User: The target is Escherichia coli flavodoxin 1: AITGIFFGSDTGNTENIAKMIQKQLGKDVADVHDIAKSSKEDLEAYDILLLGIPTWYYGEAQCDWDDFFPTLEEIDFNGKLVALFGCGDQEDYAEYFCDALGTIRDIIEPRGATIVGHWPTAGYHFEASKGLADDDHFVGLAIDEDRQPELTAERVEKWVKQISEELHLDEILNA

The starting minibinder is: GKFTPEEVKQMRKVVMKLLRKNFGDEVKDTPKPPSDTIKMAREVLAKDPSLTPEERKAIEDYIEVLKEMLAQ

In silico complex, binder last:
Amino acid sequence: AITGIFFGSDTGNTENIAKMIQKQLGKDVADVHDIAKSSKEDLEAYDILLLGIPTWYYGEAQCDWDDFFPTLEEIDFNGKLVALFGCGDQEDYAEYFCDALGTIRDIIEPRGATIVGHWPTAGYHFEASKGLADDDHFVGLAIDEDRQPELTAERVEKWVKQISEELHLDEILNA
Amino acid sequence: GKFTPEEVKQMRKVVMKLLRKNFGDEVKDTPKPPSDTIKMAREVLAKDPSLTPEERKAIEDYIEVLKEMLAQ
């Protein structure tokens, strides 16, 4: 497949979201990988990467991702298109909402990644986030399964349509 | 603390799987605050007969980690 989806997940939420994304794109378009079992070469094999990471506690990255960050820092992202997604809790961790999206962005963007999939902050209620692209957008898809679980399916559906357009997937697949 | 960061990460993995098993969809990839997690972990210790000695120790140790977080 031309797209690699890499998730970190302890309880399965972010894994399920990765599988929802794959289902909408098509299993022949996207492969799903657990970052805990992935190598540098697994990520390097894709020109299109979707990276999923929940935020823990006071802005910490999920532990499998945290263990992988030194390896992530070794990858040349020039020529790669990346979209980010992740879970957070906008109420219990309002000052750190989806910070881990920003953590990944800060590693890969200086290394040449082109990040797509910016997502509006409208409809969320948080105090601060390191995962912002600008005042009105997260750098990726923010998901809150604790406070707004009823919105997840619609947010994923709309975001996947958005990134499919930004990535020009129909043109790539039909070329 | 009493445990290395790597030991804490491994405890978190074991404990979060056990909490998900016992409480279902209430347990998400974004952890509940430490006090809530302690309450859930104690309930698992009291009520889940399938816990191995290793799982029981991981939960007990993780409760100590969470108590240290609350004390700070």

All structures and binding effects here are computed predictions, not measurements.

Does editing binder lysine 17 to histidine, lysine 28 to tyrosine and aspartate 29 to glutamine leave binding unchanged?

Model: No, predicted binding drops sharply, and the binder cannot be placed reliably. In the parent sequence, loop residue Asp29 hydrogen-bonds to target Ser9, Thr11, Thr14 and the nearby backbone. Lys28 rests against target Asn13, Glu145 and Asp146, while Lys17 only grazes target Asp10. A longer, neutral glutamine probably cannot reproduce the aspartate's network, though the other edits may contribute.

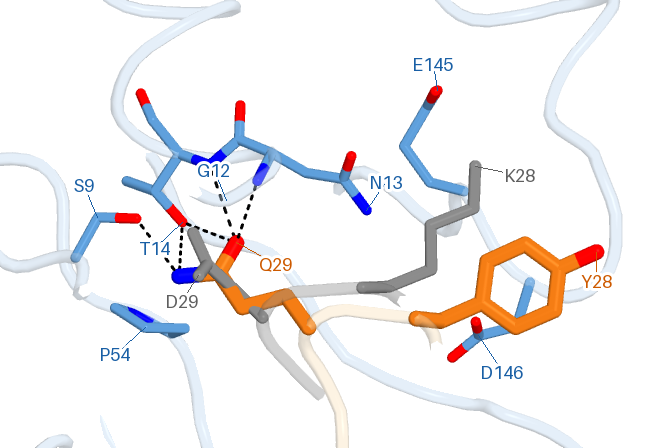
Aspartate 29 to glutamine and lysine 28 to tyrosine (old side chains gray, new orange), with target residues including Ser9, Thr14 and Asp146 in blue. Dashes in these pictures mark polar contacts in a single prediction; a bond that most other predictions lack is treated as absent in the text.

User: I'm thinking about methionine 69 to threonine for the binder. Worth it?

Model: Probably not; binding is predicted to fall. Met69, in the third helix, lies against target Tyr57, whereas threonine only brushes target Tyr58. It seems too short to cover the Tyr57 ring.

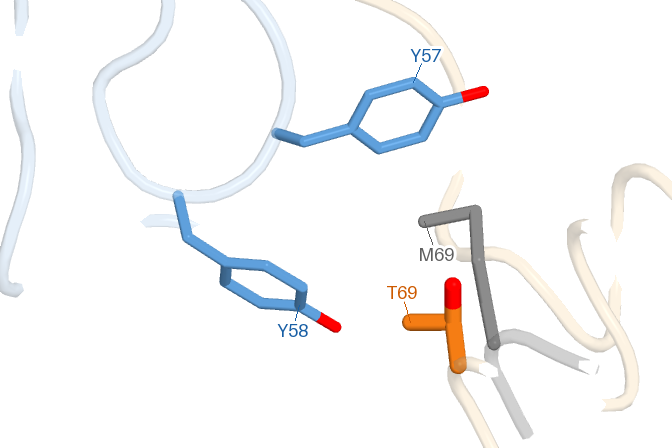
Methionine 69 to threonine, with target Tyr57 and Tyr58.

User: If lysine 32 to glutamine is adopted, is it worth keeping?

Model: No, modelled binding declines steeply, leaving no dependable bound structure. This loop lysine only skims target Tyr57, Tyr93 and Asp146. Its charge may suit the acidic surface, but the contacts do not explain so large a loss.

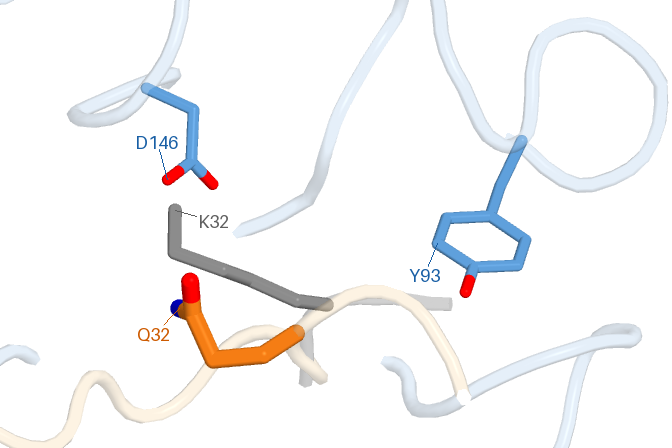
Lysine 32 to glutamine, with target Tyr93 and Asp146.

User: Evaluate the effect on affinity of arginine 20 to glutamine, lysine 28 to tyrosine and proline 31 to leucine.

Model: Predicted affinity decreases greatly, and the binder's position becomes uncertain. In the parent sequence, Arg20 hydrogen-bonds to the backbone of target Thr11, and Pro31 nestles against target Trp56 and Tyr57. Losing positive charge or crowding the loop could each be responsible.

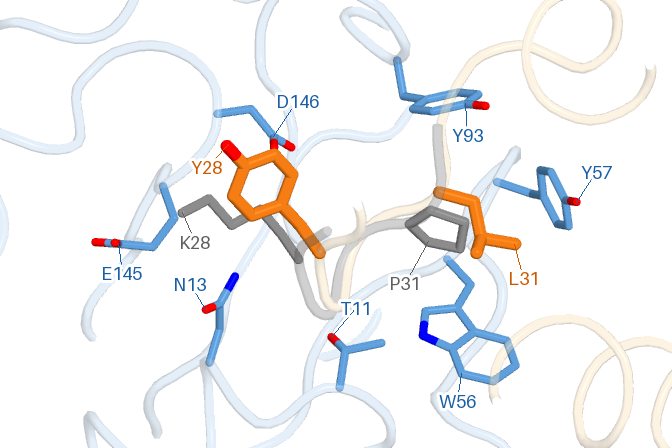
Lysine 28 to tyrosine and proline 31 to leucine, with target Asn13, Trp56, Tyr57 and Asp146.

User: Would arginine 20 to lysine, lysine 28 to serine and proline 31 to methionine make the binder better?

Model: Probably, yes. Predicted binding improves, and this becomes the parent sequence. Ser28 trades lysine's packing for a hydrogen bond to target Asp146 and a backbone hydrogen bond to target Thr11. Lys20 still touches that threonine but loses arginine's hydrogen bond, and Met31 keeps proline's contacts. The new bonds at 28 may explain the gain, but no edit is isolated.

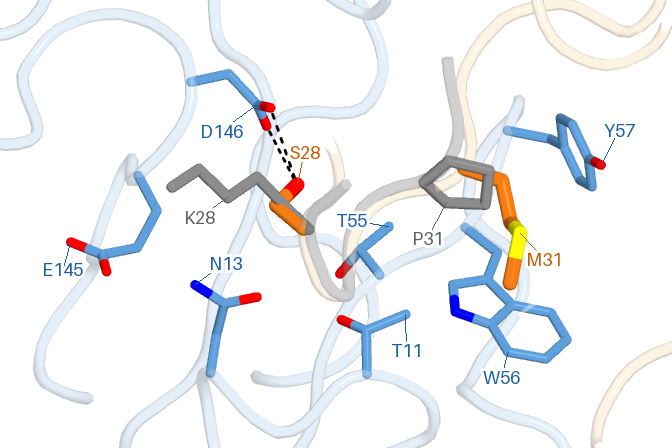
Proline 31 to methionine and lysine 28 to serine, with target Thr11, Trp56, Tyr57 and Asp146.

User: Does editing methionine 16 to tyrosine, aspartate 29 to alanine and methionine 31 to leucine leave binding unchanged?

Model: No, computed binding goes far down, with no convincing complex. Alanine cannot make Asp29's side-chain hydrogen bonds, a likely cause. The other edits may also disturb Met16 against target Thr11 and Met31 against target Trp56 and Tyr57.

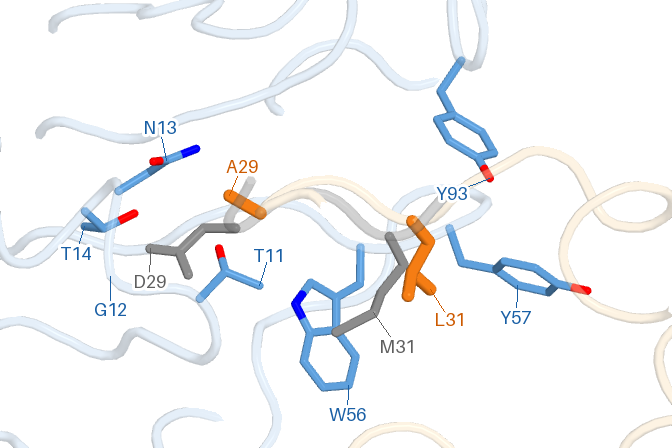
Aspartate 29 to alanine and methionine 31 to leucine, with target Thr11, Thr14, Trp56 and Tyr57.

User: I'm considering lysine 9 to valine, lysine 13 to serine and valine 27 to arginine. Worth it?

Model: Probably not; binding is predicted to fall heavily, and no clear docking emerges. Both first-helix lysines form salt bridges with target Asp64, and Lys9 also pairs with target Asp67. Neutral replacements forfeit that attraction, and arginine may fit poorly where Val27 meets target Thr11.

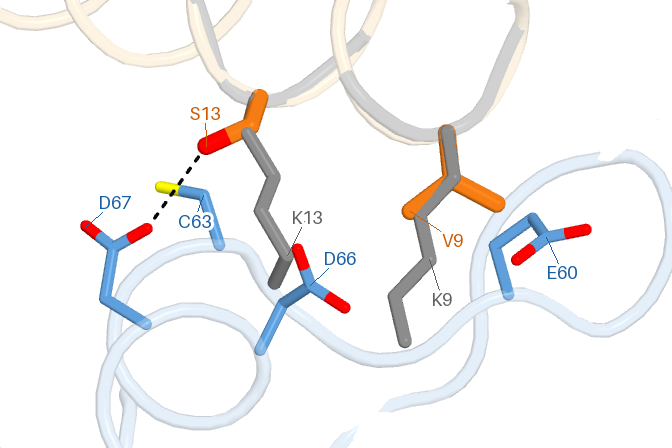
Lysine 9 to valine and lysine 13 to serine, with the old binder overlaid on the new pose, near target Glu60, Cys63, Asp66 and Asp67.

User: If proline 33 to isoleucine is adopted, is it worth keeping?

Model: No, predicted binding declines severely, and the binder has no trustworthy placement. Pro33 sits against target Asp92, just before the binder's second helix. Its ring may hold the loop in a shape that isoleucine cannot maintain.

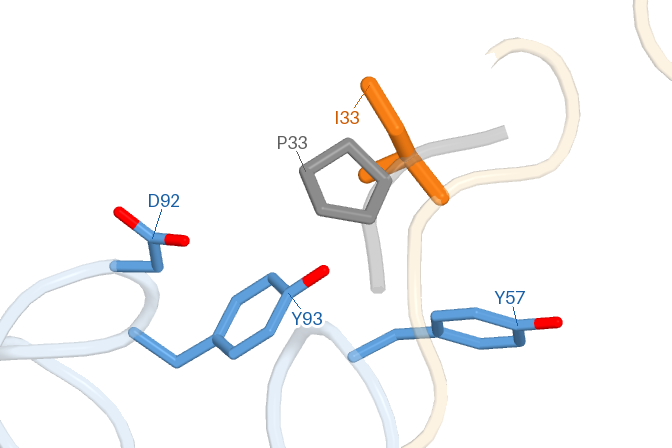
Proline 33 to isoleucine, with target Tyr57, Asp92 and Tyr93.

User: Evaluate the effect on affinity of proline 5 to arginine, serine 28 to threonine and methionine 31 to proline.

Model: Predicted affinity increases greatly, making this the parent sequence. Arg5 forms a salt bridge with target Asp67, where proline has no lasting contact. Thr28 keeps serine's hydrogen bonds and, with its extra methyl group, also fits against target Asn13, Glu145 and Asp146. Pro31 preserves methionine's contacts and may stiffen the loop. Elsewhere, binder Lys13 and Lys32 gain salt bridges to target Asp10 and Asp146, respectively. The credit belongs to the combination.

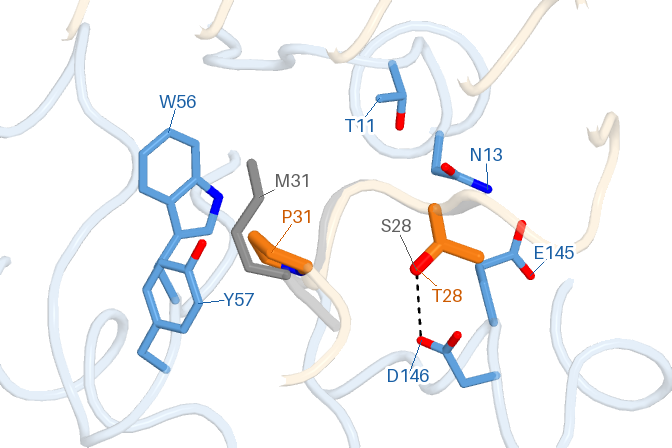
Serine 28 to threonine and methionine 31 to proline, with target Asn13, Trp56, Tyr57 and Asp146.

User: Would threonine 30 to serine make the binder better?

Model: Probably not; predicted binding looks about the same, so Thr30 stays. It lies against target Gly88, Asp89 and Tyr93. Serine keeps the Gly88 contact and hydrogen-bonds to the Asp89 backbone, perhaps offsetting the lost packing.

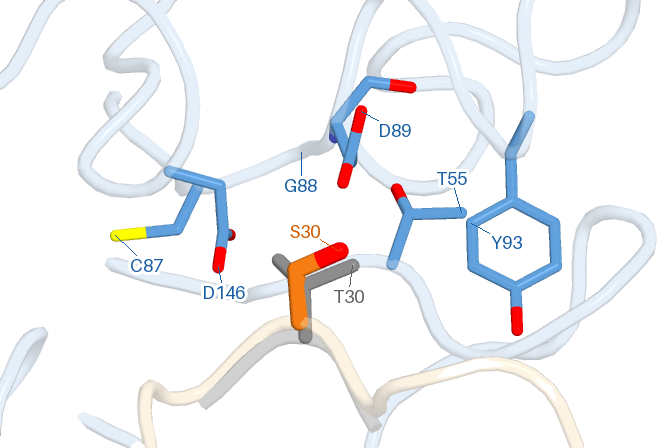
Threonine 30 to serine, with target Gly88, Asp89 and Tyr93.

User: Does methionine 16 to proline leave binding unchanged?

Model: No, modelled binding goes up, and the edit joins the parent sequence. Residue 16 switches its contact from target Thr11 to Trp56. Binder Arg12 gains contact with target Tyr57, and Lys9 swaps a salt bridge from target Asp64 to Asp66. Proline usually strains a helix, but here its ring may sit well against tryptophan or shift the first helix favorably.

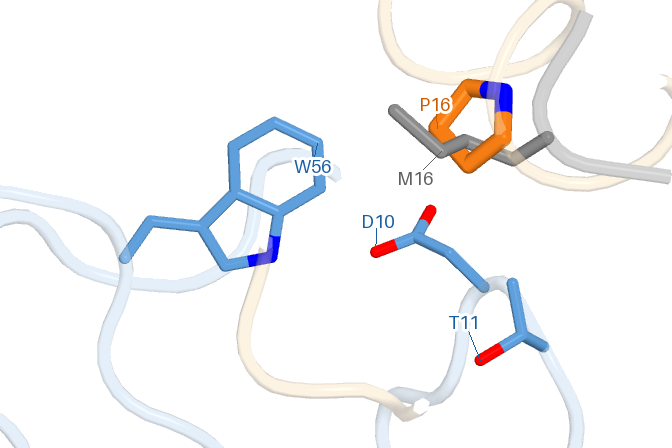
Methionine 16 to proline, with target Asp10, Thr11 and Trp56.

User: I'm thinking about lysine 21 to arginine, aspartate 36 to threonine and lysine 39 to glutamate. Worth it?

Model: Not for binding; little change is expected, and the parent sequence stands. Positions 21 and 39 make no persistent target contact before or after. Thr36 removes a negative charge near target Asp92, without evident benefit in this combination.

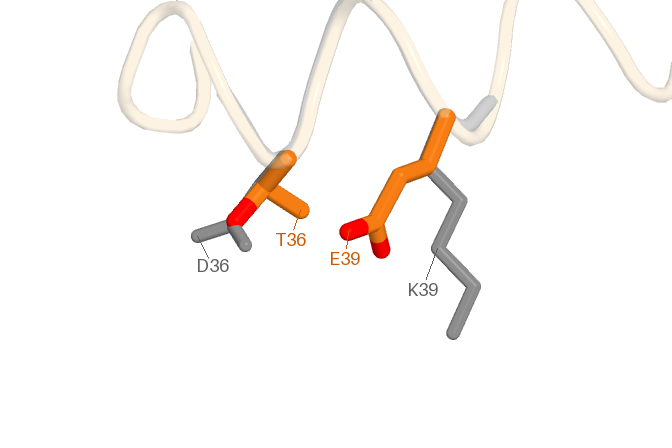
Aspartate 36 to threonine and lysine 39 to glutamate, with no target residue close enough to draw.

User: If threonine 30 to tyrosine, proline 31 to isoleucine and lysine 32 to histidine are adopted, are they worth keeping?

Model: No, predicted binding declines sharply. Tyr30 takes over proline's place against target Trp56 and Tyr57, while Ile31 moves to threonine's former partners, target Gly88, Asp89 and Tyr93. His32 keeps the backbone hydrogen bond to target Tyr93 but loses the salt bridge to Asp146. The bulkier loop appears to rearrange into a poorer fit.

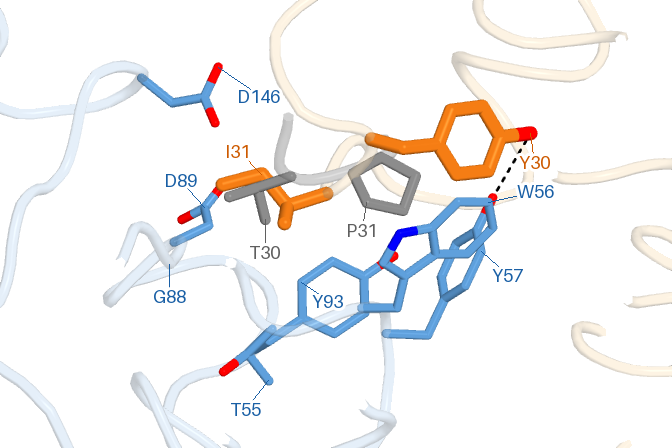
Proline 31 to isoleucine and threonine 30 to tyrosine, with target Trp56, Tyr57, Asp89 and Tyr93.

User: Evaluate the effect on affinity of arginine 12 to lysine, aspartate 36 to threonine and tyrosine 62 to phenylalanine.

Model: Computed affinity decreases. Lys12 keeps the salt bridge to target Glu60 and the contact with Trp56, but touches target Cys63 instead of Tyr57. Phe62, in the third helix, lacks the hydroxyl that hydrogen-bonds to that same tyrosine. Thr36 makes no stable contact, so a looser hold on target Tyr57 is the likelier explanation.

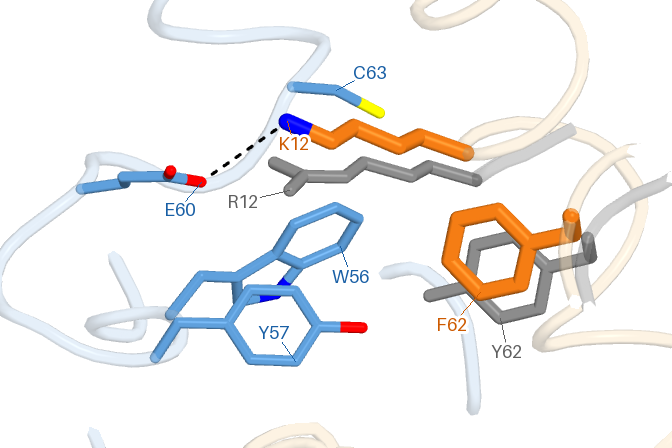
Arginine 12 to lysine and tyrosine 62 to phenylalanine, with target Trp56, Tyr57, Glu60 and Cys63.

User: Would arginine 12 to threonine, threonine 28 to methionine and proline 34 to glutamate make the binder better?

Model: Probably not; it looks far worse, with no reliable complex predicted. Thr12 cannot form a salt bridge with target Glu60, and Met28 has no hydroxyl to offer target Asp146. Glu34 replaces a proline that rests on target Tyr57, bringing negative charge toward an acidic surface. Any of these could contribute.

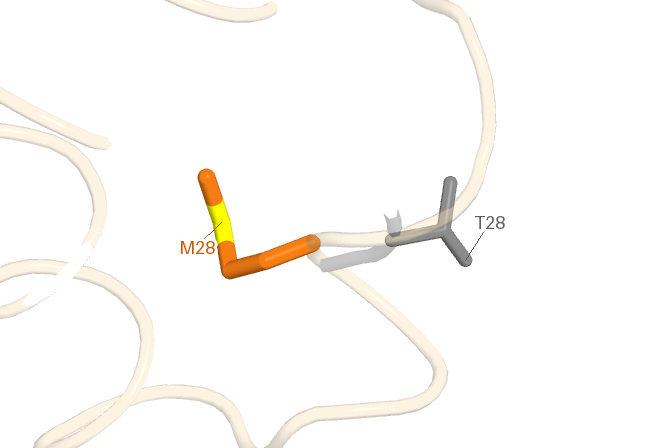
Threonine 28 to methionine, with the old binder overlaid on the new pose and no target residue close enough to draw.

User: Which variant is best overall, and what does this target want from a binder?

Model: The best carries proline 5 to arginine, methionine 16 to proline, arginine 20 to lysine and lysine 28 to threonine. It is predicted to bind far better than the start, with a confidently modelled interface.

Its sequence is: GKFTREEVKQMRKVVPKLLKKNFGDEVTDTPKPPSDTIKMAREVLAKDPSLTPEERKAIEDYIEVLKEMLAQ

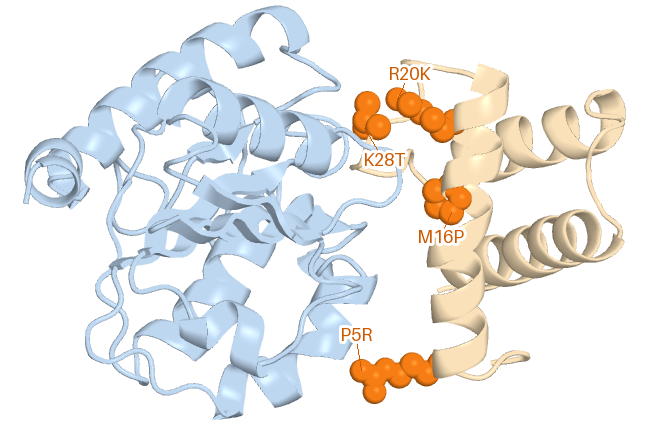
The whole final complex, with the target pale blue, the binder pale orange and side chains that differ from the start as orange spheres.

The predictions favor a closely fitted binder loop. Asp29 hydrogen-bonds into the target's Ser9 to Thr14 stretch, flanked by small hydroxyl side chains: threonine at 28 and threonine or serine at 30. Pro31 covers target Trp56 and Tyr57, though methionine can also fit. Lys32 pairs with target Asp146 and Pro33 meets target Asp92, and the single edits at both are very costly.

On the first helix, they favor positive side chains at 5, 9, 12 and 13, facing target Glu60, Asp64, Asp66 and Asp67, with proline at 16 against target Trp56. Target Tyr57 appears best served by packing from binder Arg12, Pro34 and Met69, plus the hydroxyl of Tyr62.

They disfavor shortening Met69 to threonine. On the less certain evidence of combined edits, they also disfavor replacing Asp29, removing the first helix's positive charges at the interface, and placing bulky hydrophobic side chains at 28 or 30, or leucine or isoleucine at 31.